The starting design is a 65-residue minibinder that lays two helices and two strands against a colicin from Pseudomonadota, or possibly a single domain of one.

Target sequence: MRTLPDWLVLCVWHALIGEIYPAIRAIALSLSDDRKLFICYYLDRHPKEFDWDSLEVVATNISASIGKEKISYIDIECKFSMGPIGSLDCFGGFAYCRRQYDLWAQMRQMKLSLKSPAECEYRFCRLLQRNQPAP

Starting design: SRRKRKRKRKIIQELFQKLFKVVLEPENGVLSITYYFRGRRISYAEYLKRLKAFQKIRRAILKAN

In silico complex, binder last:
């Protein structure tokens, strides 16, 4: 039910070639039981007309590679999000995730999903060691 | 206006599907992609050209009241 079919993922990935730009943090998909495809852009700034138009282009491109019997309609959404990628609703799954550089957001997300304070402190120290420049 | 835009998007997608077809065929670890316009096979370059022209029409339809 929540598993996206391979043919859909291929169509989406093909449509995304050359269409991903730096403001896109993640792209999430879902396919409903009535064959409606939903595509959501998560952006690192508030959406502008450009972002909606860009997603319309992607949705249009996908419609050419999918027959009406498989997808009846493609709906789109653009959202501004500052939270960690792990906290975002992925719906049926992510088609794309930008590399995450927000160390503090990662540590907050780890604390929310971890059951012990000691584990949180260990992971935080590991992240700081890997991000510290050599003397 | 959001509901009106959604209805326009559905019409646009249906029109695009009548004009364009893209066939994706994975085979032996390679993805073969074939492009059609109005039932005729076209090159990728021609597909991109016609796609850009269609996107201008899409933008005009979405702006119209």
């Amino acid at each position: 039910m929540r598993t996206l079919p391979d043919w859909l993922v291929l169509c989406v990935w093909h449509a995304l070639i050359g269409e991903i730009y730096p403001a896109i943090r993640a792209i999430a998909l879902s396919l409903s039981d009535d064959r409606k495809l939903f595509i959501c852009y998560y952006l690192d700034r508030h959406p502008k007309e450009f972002d909606w138009d860009s997603l319309e282009v992607v949705a249009t491109n996908i419609s050419a590679s999918i027959g009406k019997e498989k997808i009846s309609y493609i709906d789109i959404e653009c959202k501004f999000s500052m939270g960690p990628i792990g906290s975002l609703d992925c719906f049926g799954g992510f088609a794309y995730c930008r590399r995450q550089y927000d160390l503090w957001a990662q540590m907050r997300q780890m604390k929310l999903s971890l059951k012990s304070p000691a584990e949180c402190e260990y992971r935080f120290c590991r992240l700081l060691q890997r991000n510290q420049p050599a003397p | 206006s959001r509901r009106k835009r959604k209805r326009k998007r559905k019409i646009i997608q249906e029109l695009f599907q009548k004009l364009f077809k893209v066939v994706l065929e994975p085979e032996n670890g390679v993805l073969s992609i074939t492009y059609y316009f109005r039932g005729r096979r076209i090159s990728y370059a021609e597909y991109l050209k016609r796609l850009k022209a269609f996107q201008k029409i899409r933008r005009a339809i979405l702006k119209a009241n």

All structures and binding effects here are computed rather than measured.

On the binder's first helix, Gln13 hydrogen-bonds to the target's backbone and Phe16 rests on a target helix. Its strands gather around the target's His14, while its second helix pairs Arg58 and Arg59 with the target's Asp53. Each variant is made from the best design so far, called the reference, and mutations always name binder residues.

With Lys6 to Ala and Phe20 to Val, predicted binding stays about the same. Ala6 gives up most of the lysine's contact with the target's Tyr73, while Val20 settles against the target's Ala64, which phenylalanine only grazed. These changes may offset each other, and the starting design remains the reference.

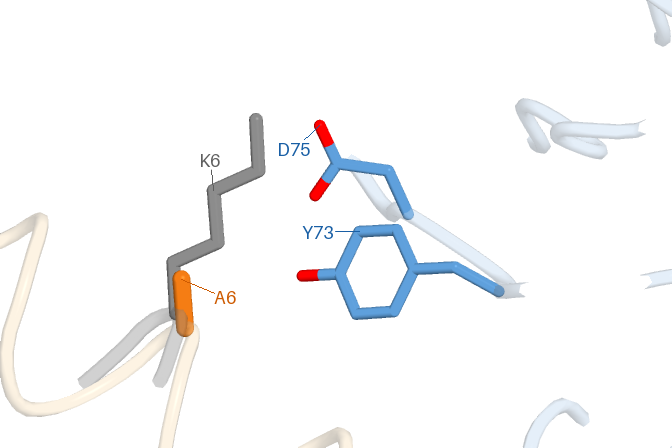
Lys6 to Ala beside the target's Tyr73 and Asp75, with the old side chain gray, the new one orange and target residues blue. Only one of the repeated predictions is pictured each time, with dashes for its possible hydrogen bonds; some don't hold up in repeat predictions, and the text doesn't count them.

For this binder, Phe20 to Val with Leu24 to Glu is predicted to hinder binding. The variant cannot be placed reliably on the target. Since Val20 also appeared in the neutral pair, suspicion falls on Glu24, which puts a charge where leucine lay against the target's Cys11 and His14.

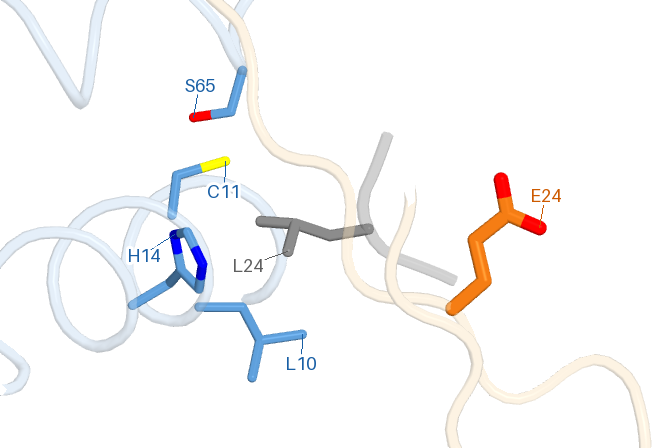
Leu24 to Glu, overlaid on the reference pose near the target's Leu10, Cys11 and His14.

Applied to the reference, Lys6 to Phe and Gln13 to Asp disfavor modelled binding. No dependable pose emerges. Aspartate is shorter than glutamine and lacks its amide donor, so it may lose the hydrogen bond to the backbone of the target's Ile74, though Phe6 could also contribute.

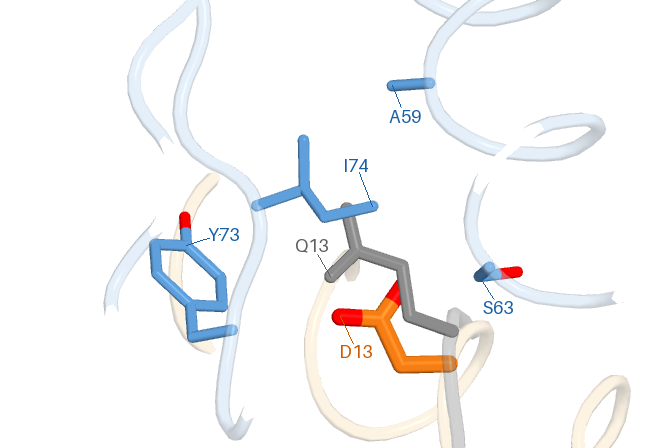
Gln13 to Asp, overlaid on the reference pose near the target's Ser63 and Ile74.

The interaction made by the Tyr35 to Leu, Arg58 to Lys variant is predicted to lose strength. Its placement is uncertain, but leucine cannot reproduce tyrosine's hydrogen bond to the target's His14. Lysine keeps arginine's charge, yet may pair less well with the target's Asp53.

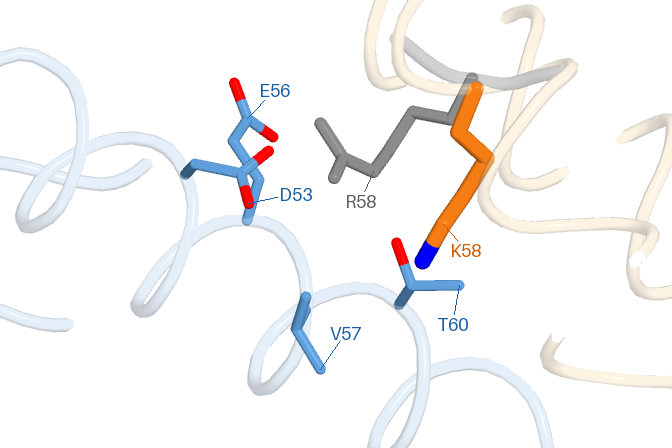
Arg58 to Lys, overlaid on the reference pose near the target's Asp53 and Glu56.

With Gln13 to Asn and Ile33 to Leu, the binder is expected to hold the target more loosely. Even these conservative mutations leave the pose unresolved. Asparagine may fall short of the target's Ile74, and leucine's different branching may fit the target's His14 less well.

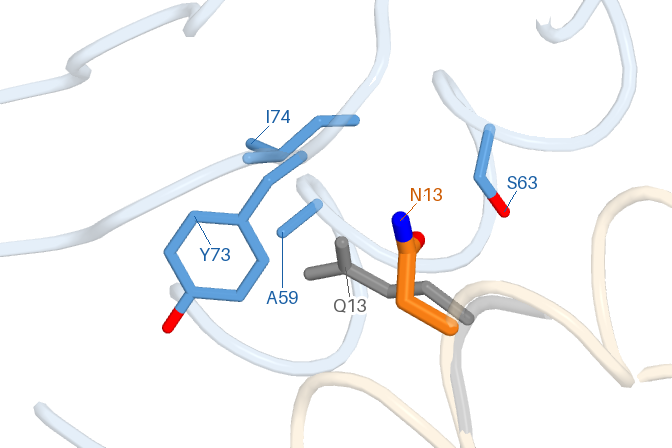
Gln13 to Asn, overlaid on the reference pose near the target's Ser63 and Ile74.

The Leu24 to Ala, Arg59 to Gln variant is predicted to bind more weakly than the reference. There is no trustworthy complex to inspect. Alanine would cover less of the target's Cys11 and His14, however, and neutral glutamine cannot form a salt bridge with its Asp53.

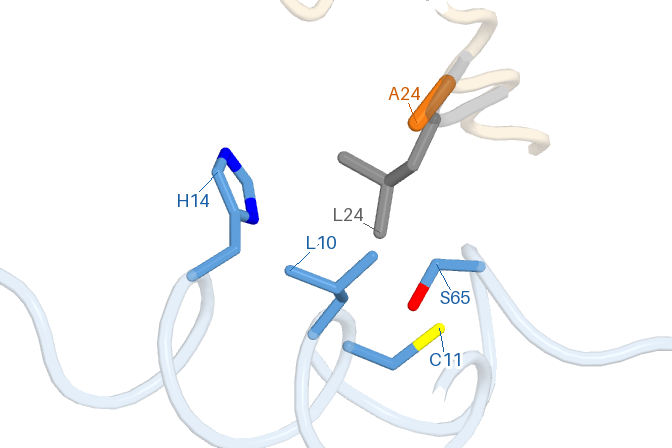
Leu24 to Ala, overlaid on the reference pose near the target's Leu10, Cys11 and His14.

With Arg9 to Leu and Lys18 to Glu, predicted binding improves. Arg9 formed salt bridges with the target's Glu56 and Asp75 and a hydrogen bond to its Tyr73, whereas leucine simply leans on Glu56. New salt bridges join binder Arg5 to target Asp53 and binder Arg58 to target Glu56, perhaps compensating. Position 18 has no lasting target contact, though glutamate may ease repulsion within this very positive binder. Both mutations carry forward.

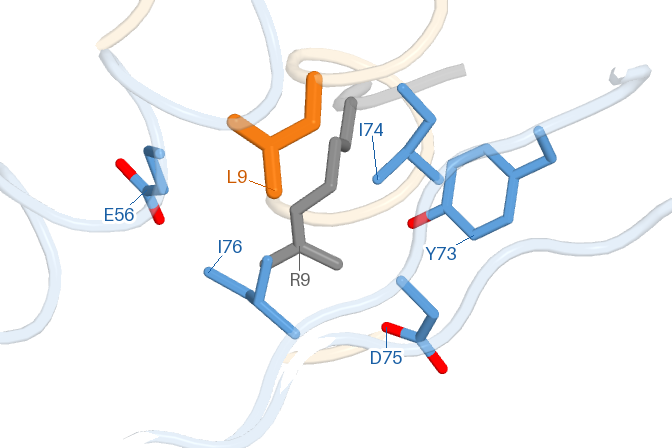
Arg9 to Leu beside the target's Glu56, Tyr73 and Asp75.

For this binder, Leu15 to Ile with Gln55 to His is predicted to help binding greatly. Gln55 touched the target's Val57. Histidine keeps that contact, reaches the target's Thr60 and hydrogen-bonds to its Asn61, plausibly because the ring offers both a packing face and polar nitrogens. Position 15 has no regular target partner before or after, but an indirect contribution cannot be excluded. This variant becomes the reference.

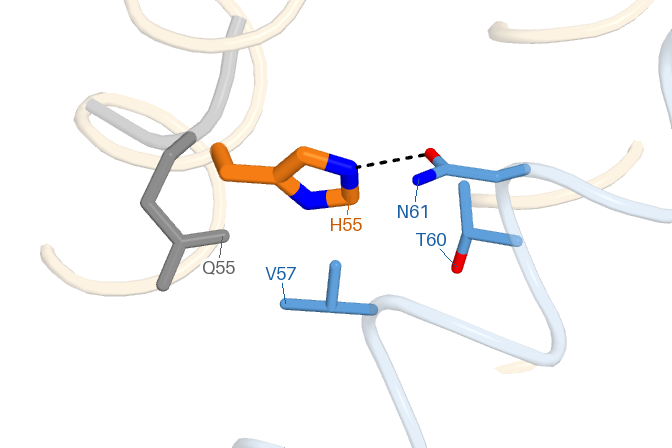
Gln55 to His beside the target's Val57, Thr60 and Asn61.

Applied to the reference, Ile33 to Leu and Leu51 to Phe strongly disfavor computed binding. Leu33 still meets the target's His14, and Phe51 adds the target's Val57 to the existing contact with Asn61. But binder Tyr35 loses its hydrogen bond to His14, binder Phe16 leaves Asn61, and binder Leu24 leaves the target's Leu10. The new shapes may be nudging their neighbours out of place.

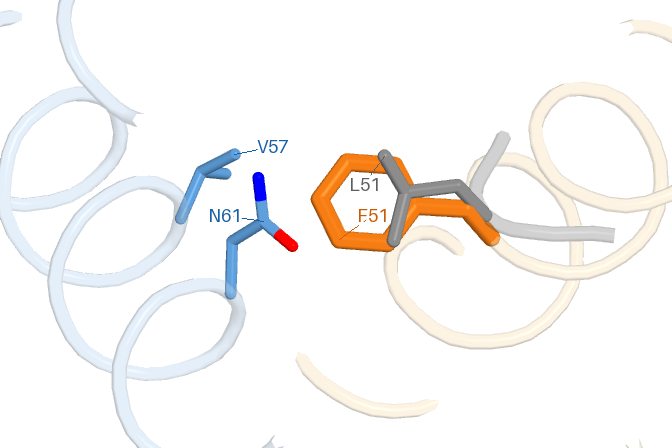
Leu51 to Phe beside the target's Val57 and Asn61.

The interaction made by the Lys4 to Glu, Leu62 to Asn variant is predicted to gain strength. Before and after, position 4 has no stable target contact and position 62 only brushes the target's Glu56. Elsewhere, binder Arg5 replaces Arg2 against the target's Trp52 while losing salt bridges to its Glu49 and Glu56. The contacts do not clearly explain the gain. Both mutations are kept.

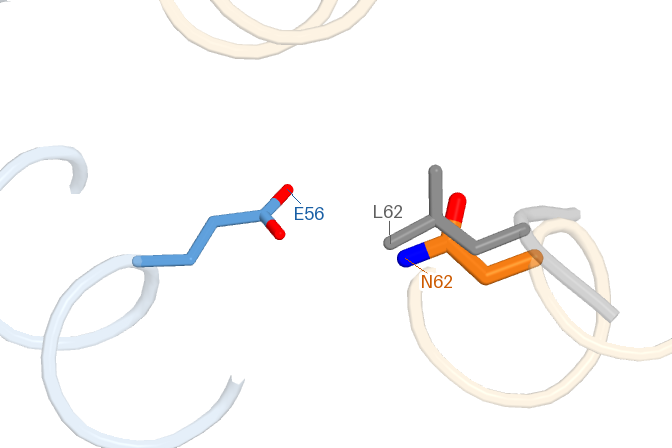
Leu62 to Asn beside the target's Glu56.

With Phe16 to Ala and Lys21 to Leu, the binder is expected to hold the target far more loosely. The phenyl ring spanned the target's Thr60, Asn61 and Ala64, whereas alanine scarcely reaches that helix. Position 21 only skims Ala64 either way, so the missing ring is the likelier cause.

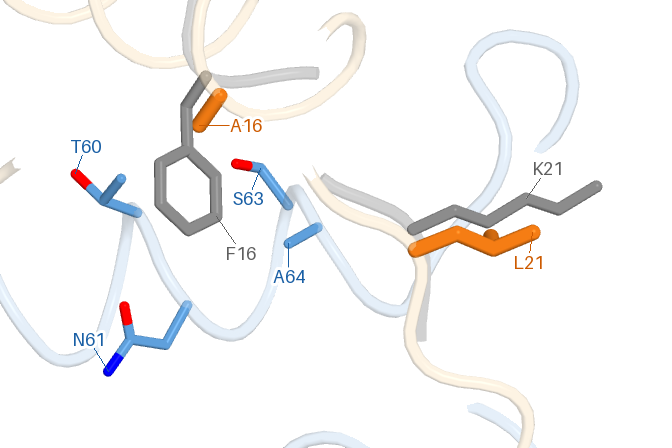
Phe16 to Ala and Lys21 to Leu beside the target's Thr60, Asn61 and Ala64.

The Lys6 to Asn, Lys10 to Met variant is predicted to bind on par with the reference. Position 6 stays at the fringe, and methionine lies against the target's Tyr73 as lysine did, suggesting that this contact depends more on a long side chain than on charge. Neither mutation is adopted.

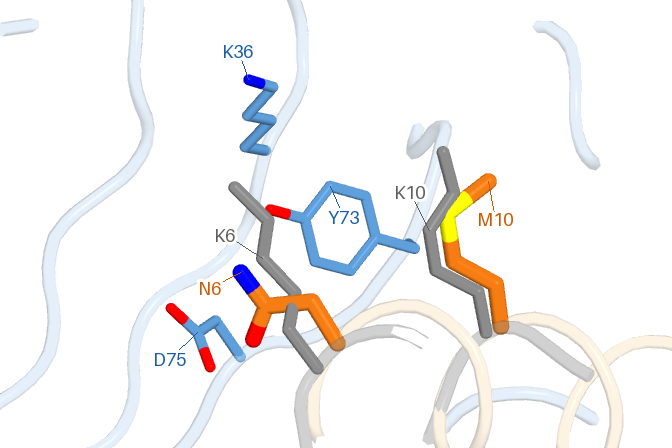
Lys6 to Asn and Lys10 to Met beside the target's Lys36, Tyr73 and Asp75.

With Phe16 to Ala and Ile33 to Arg, predicted binding deteriorates sharply. The variant finds no convincing pose. It again lacks the ring at 16, and it puts a long, charged side chain where compact isoleucine met the target's His14. Either could be costly.

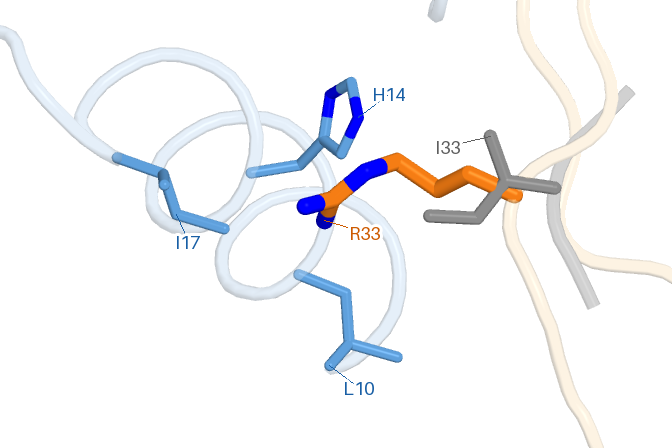
Ile33 to Arg, overlaid on the reference pose near the target's Leu10, His14 and Ile17.

For this binder, Arg5 to Phe with Tyr47 to Ala is predicted to hinder binding severely. The new contacts cannot be read reliably. In the reference, Arg5 lies on the target's Trp52 and forms a salt bridge with its Glu77, a pairing that phenylalanine cannot make. Tyr47 hardly touched the target, but may have supported the binder's fold.

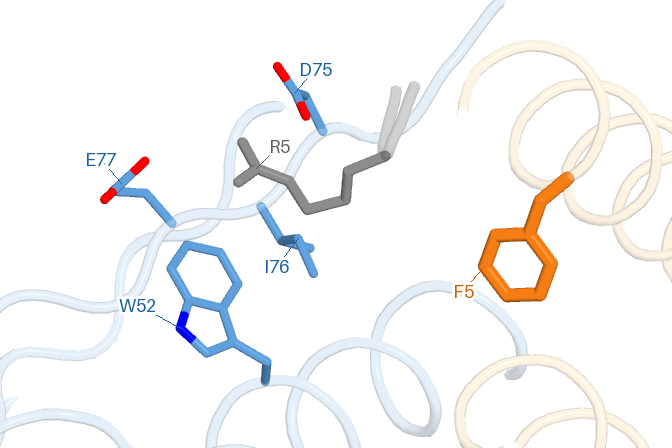
Arg5 to Phe, overlaid on the reference pose near the target's Trp52 and Glu77.

Applied to the reference, Lys21 to Leu and Ile33 to Arg heavily disfavor modelled binding. The pose is again doubtful. Lys21 had only a glancing contact with the target's Ala64, so losing isoleucine beside its His14 seems the more probable cause.

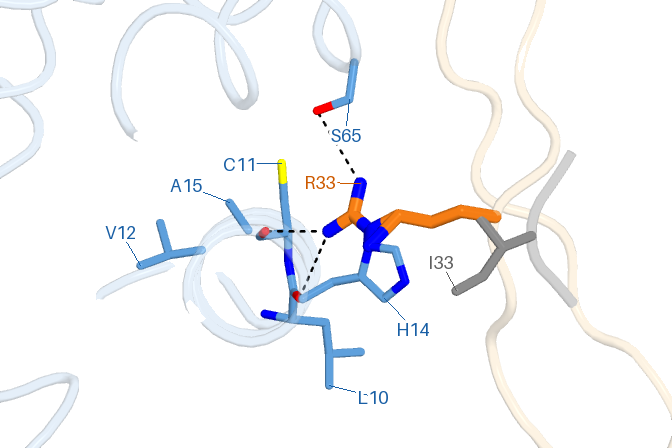
Ile33 to Arg with the target's Leu10, Cys11 and His14.

The interaction made by the Glu25 to Gln, Ile33 to Arg variant is predicted to lose much of its strength. Position 25 has no consistent target contact either way. Arg33 still touches the target's His14 and even adds a hydrogen bond, but binder Phe16, Val22 and Leu24 lose their packing against the target's Asn61, Ser65 and Leu10, respectively. The new bond apparently cannot pay for the disturbed fit.

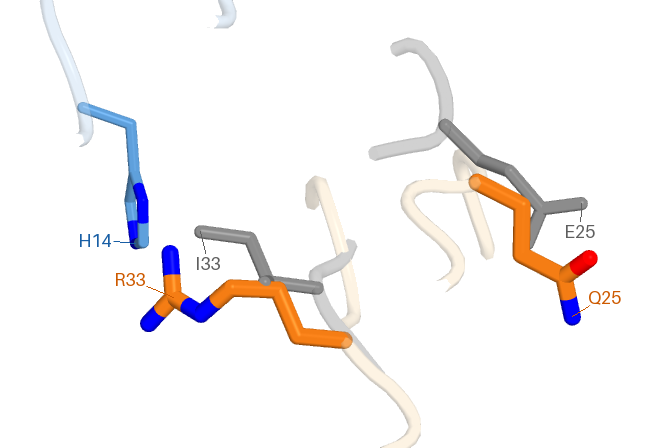
Ile33 to Arg and Glu25 to Gln with the target's His14.

The best design carries Lys4 to Glu, Arg9 to Leu, Leu15 to Ile, Lys18 to Glu, Gln55 to His and Leu62 to Asn. It is predicted to bind far better than the start, through a confidently modelled interface.

Final design: SRRERKRKLKIIQEIFQELFKVVLEPENGVLSITYYFRGRRISYAEYLKRLKAFHKIRRAINKAN

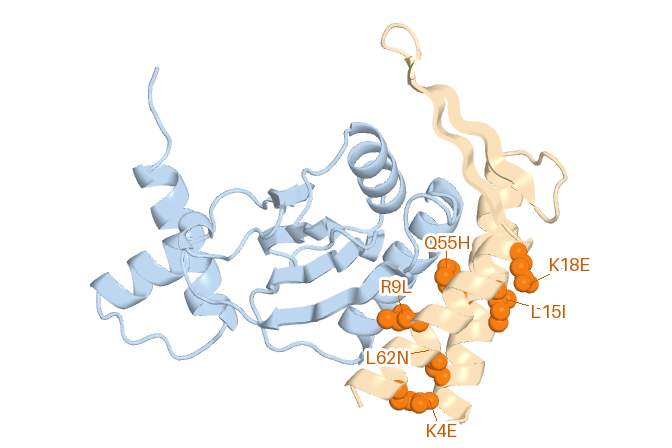
The final complex, with the target pale blue, the binder pale orange and side chains that differ from the start as orange spheres.

Against this target, the predictions favor close packing along the helix running through Val57 and Ala64, with a large hydrophobic ring at binder position 16 and histidine at 55. Around the target's Leu10, Cys11 and His14, they favor the binder's nonpolar Leu24 and Ile33 and its hydrogen-bonding Tyr35. They also favor keeping Gln13, which reaches the target's backbone, and arginines at 5, 58 and 59 facing its acidic residues, while position 9 can be leucine.

Because the mutations came in pairs, these individual preferences are inferences. The predictions argue against shrinking binder positions 13, 16 or 24, putting charge at 24 or 33, and accepting a new contact at the expense of the packing around it.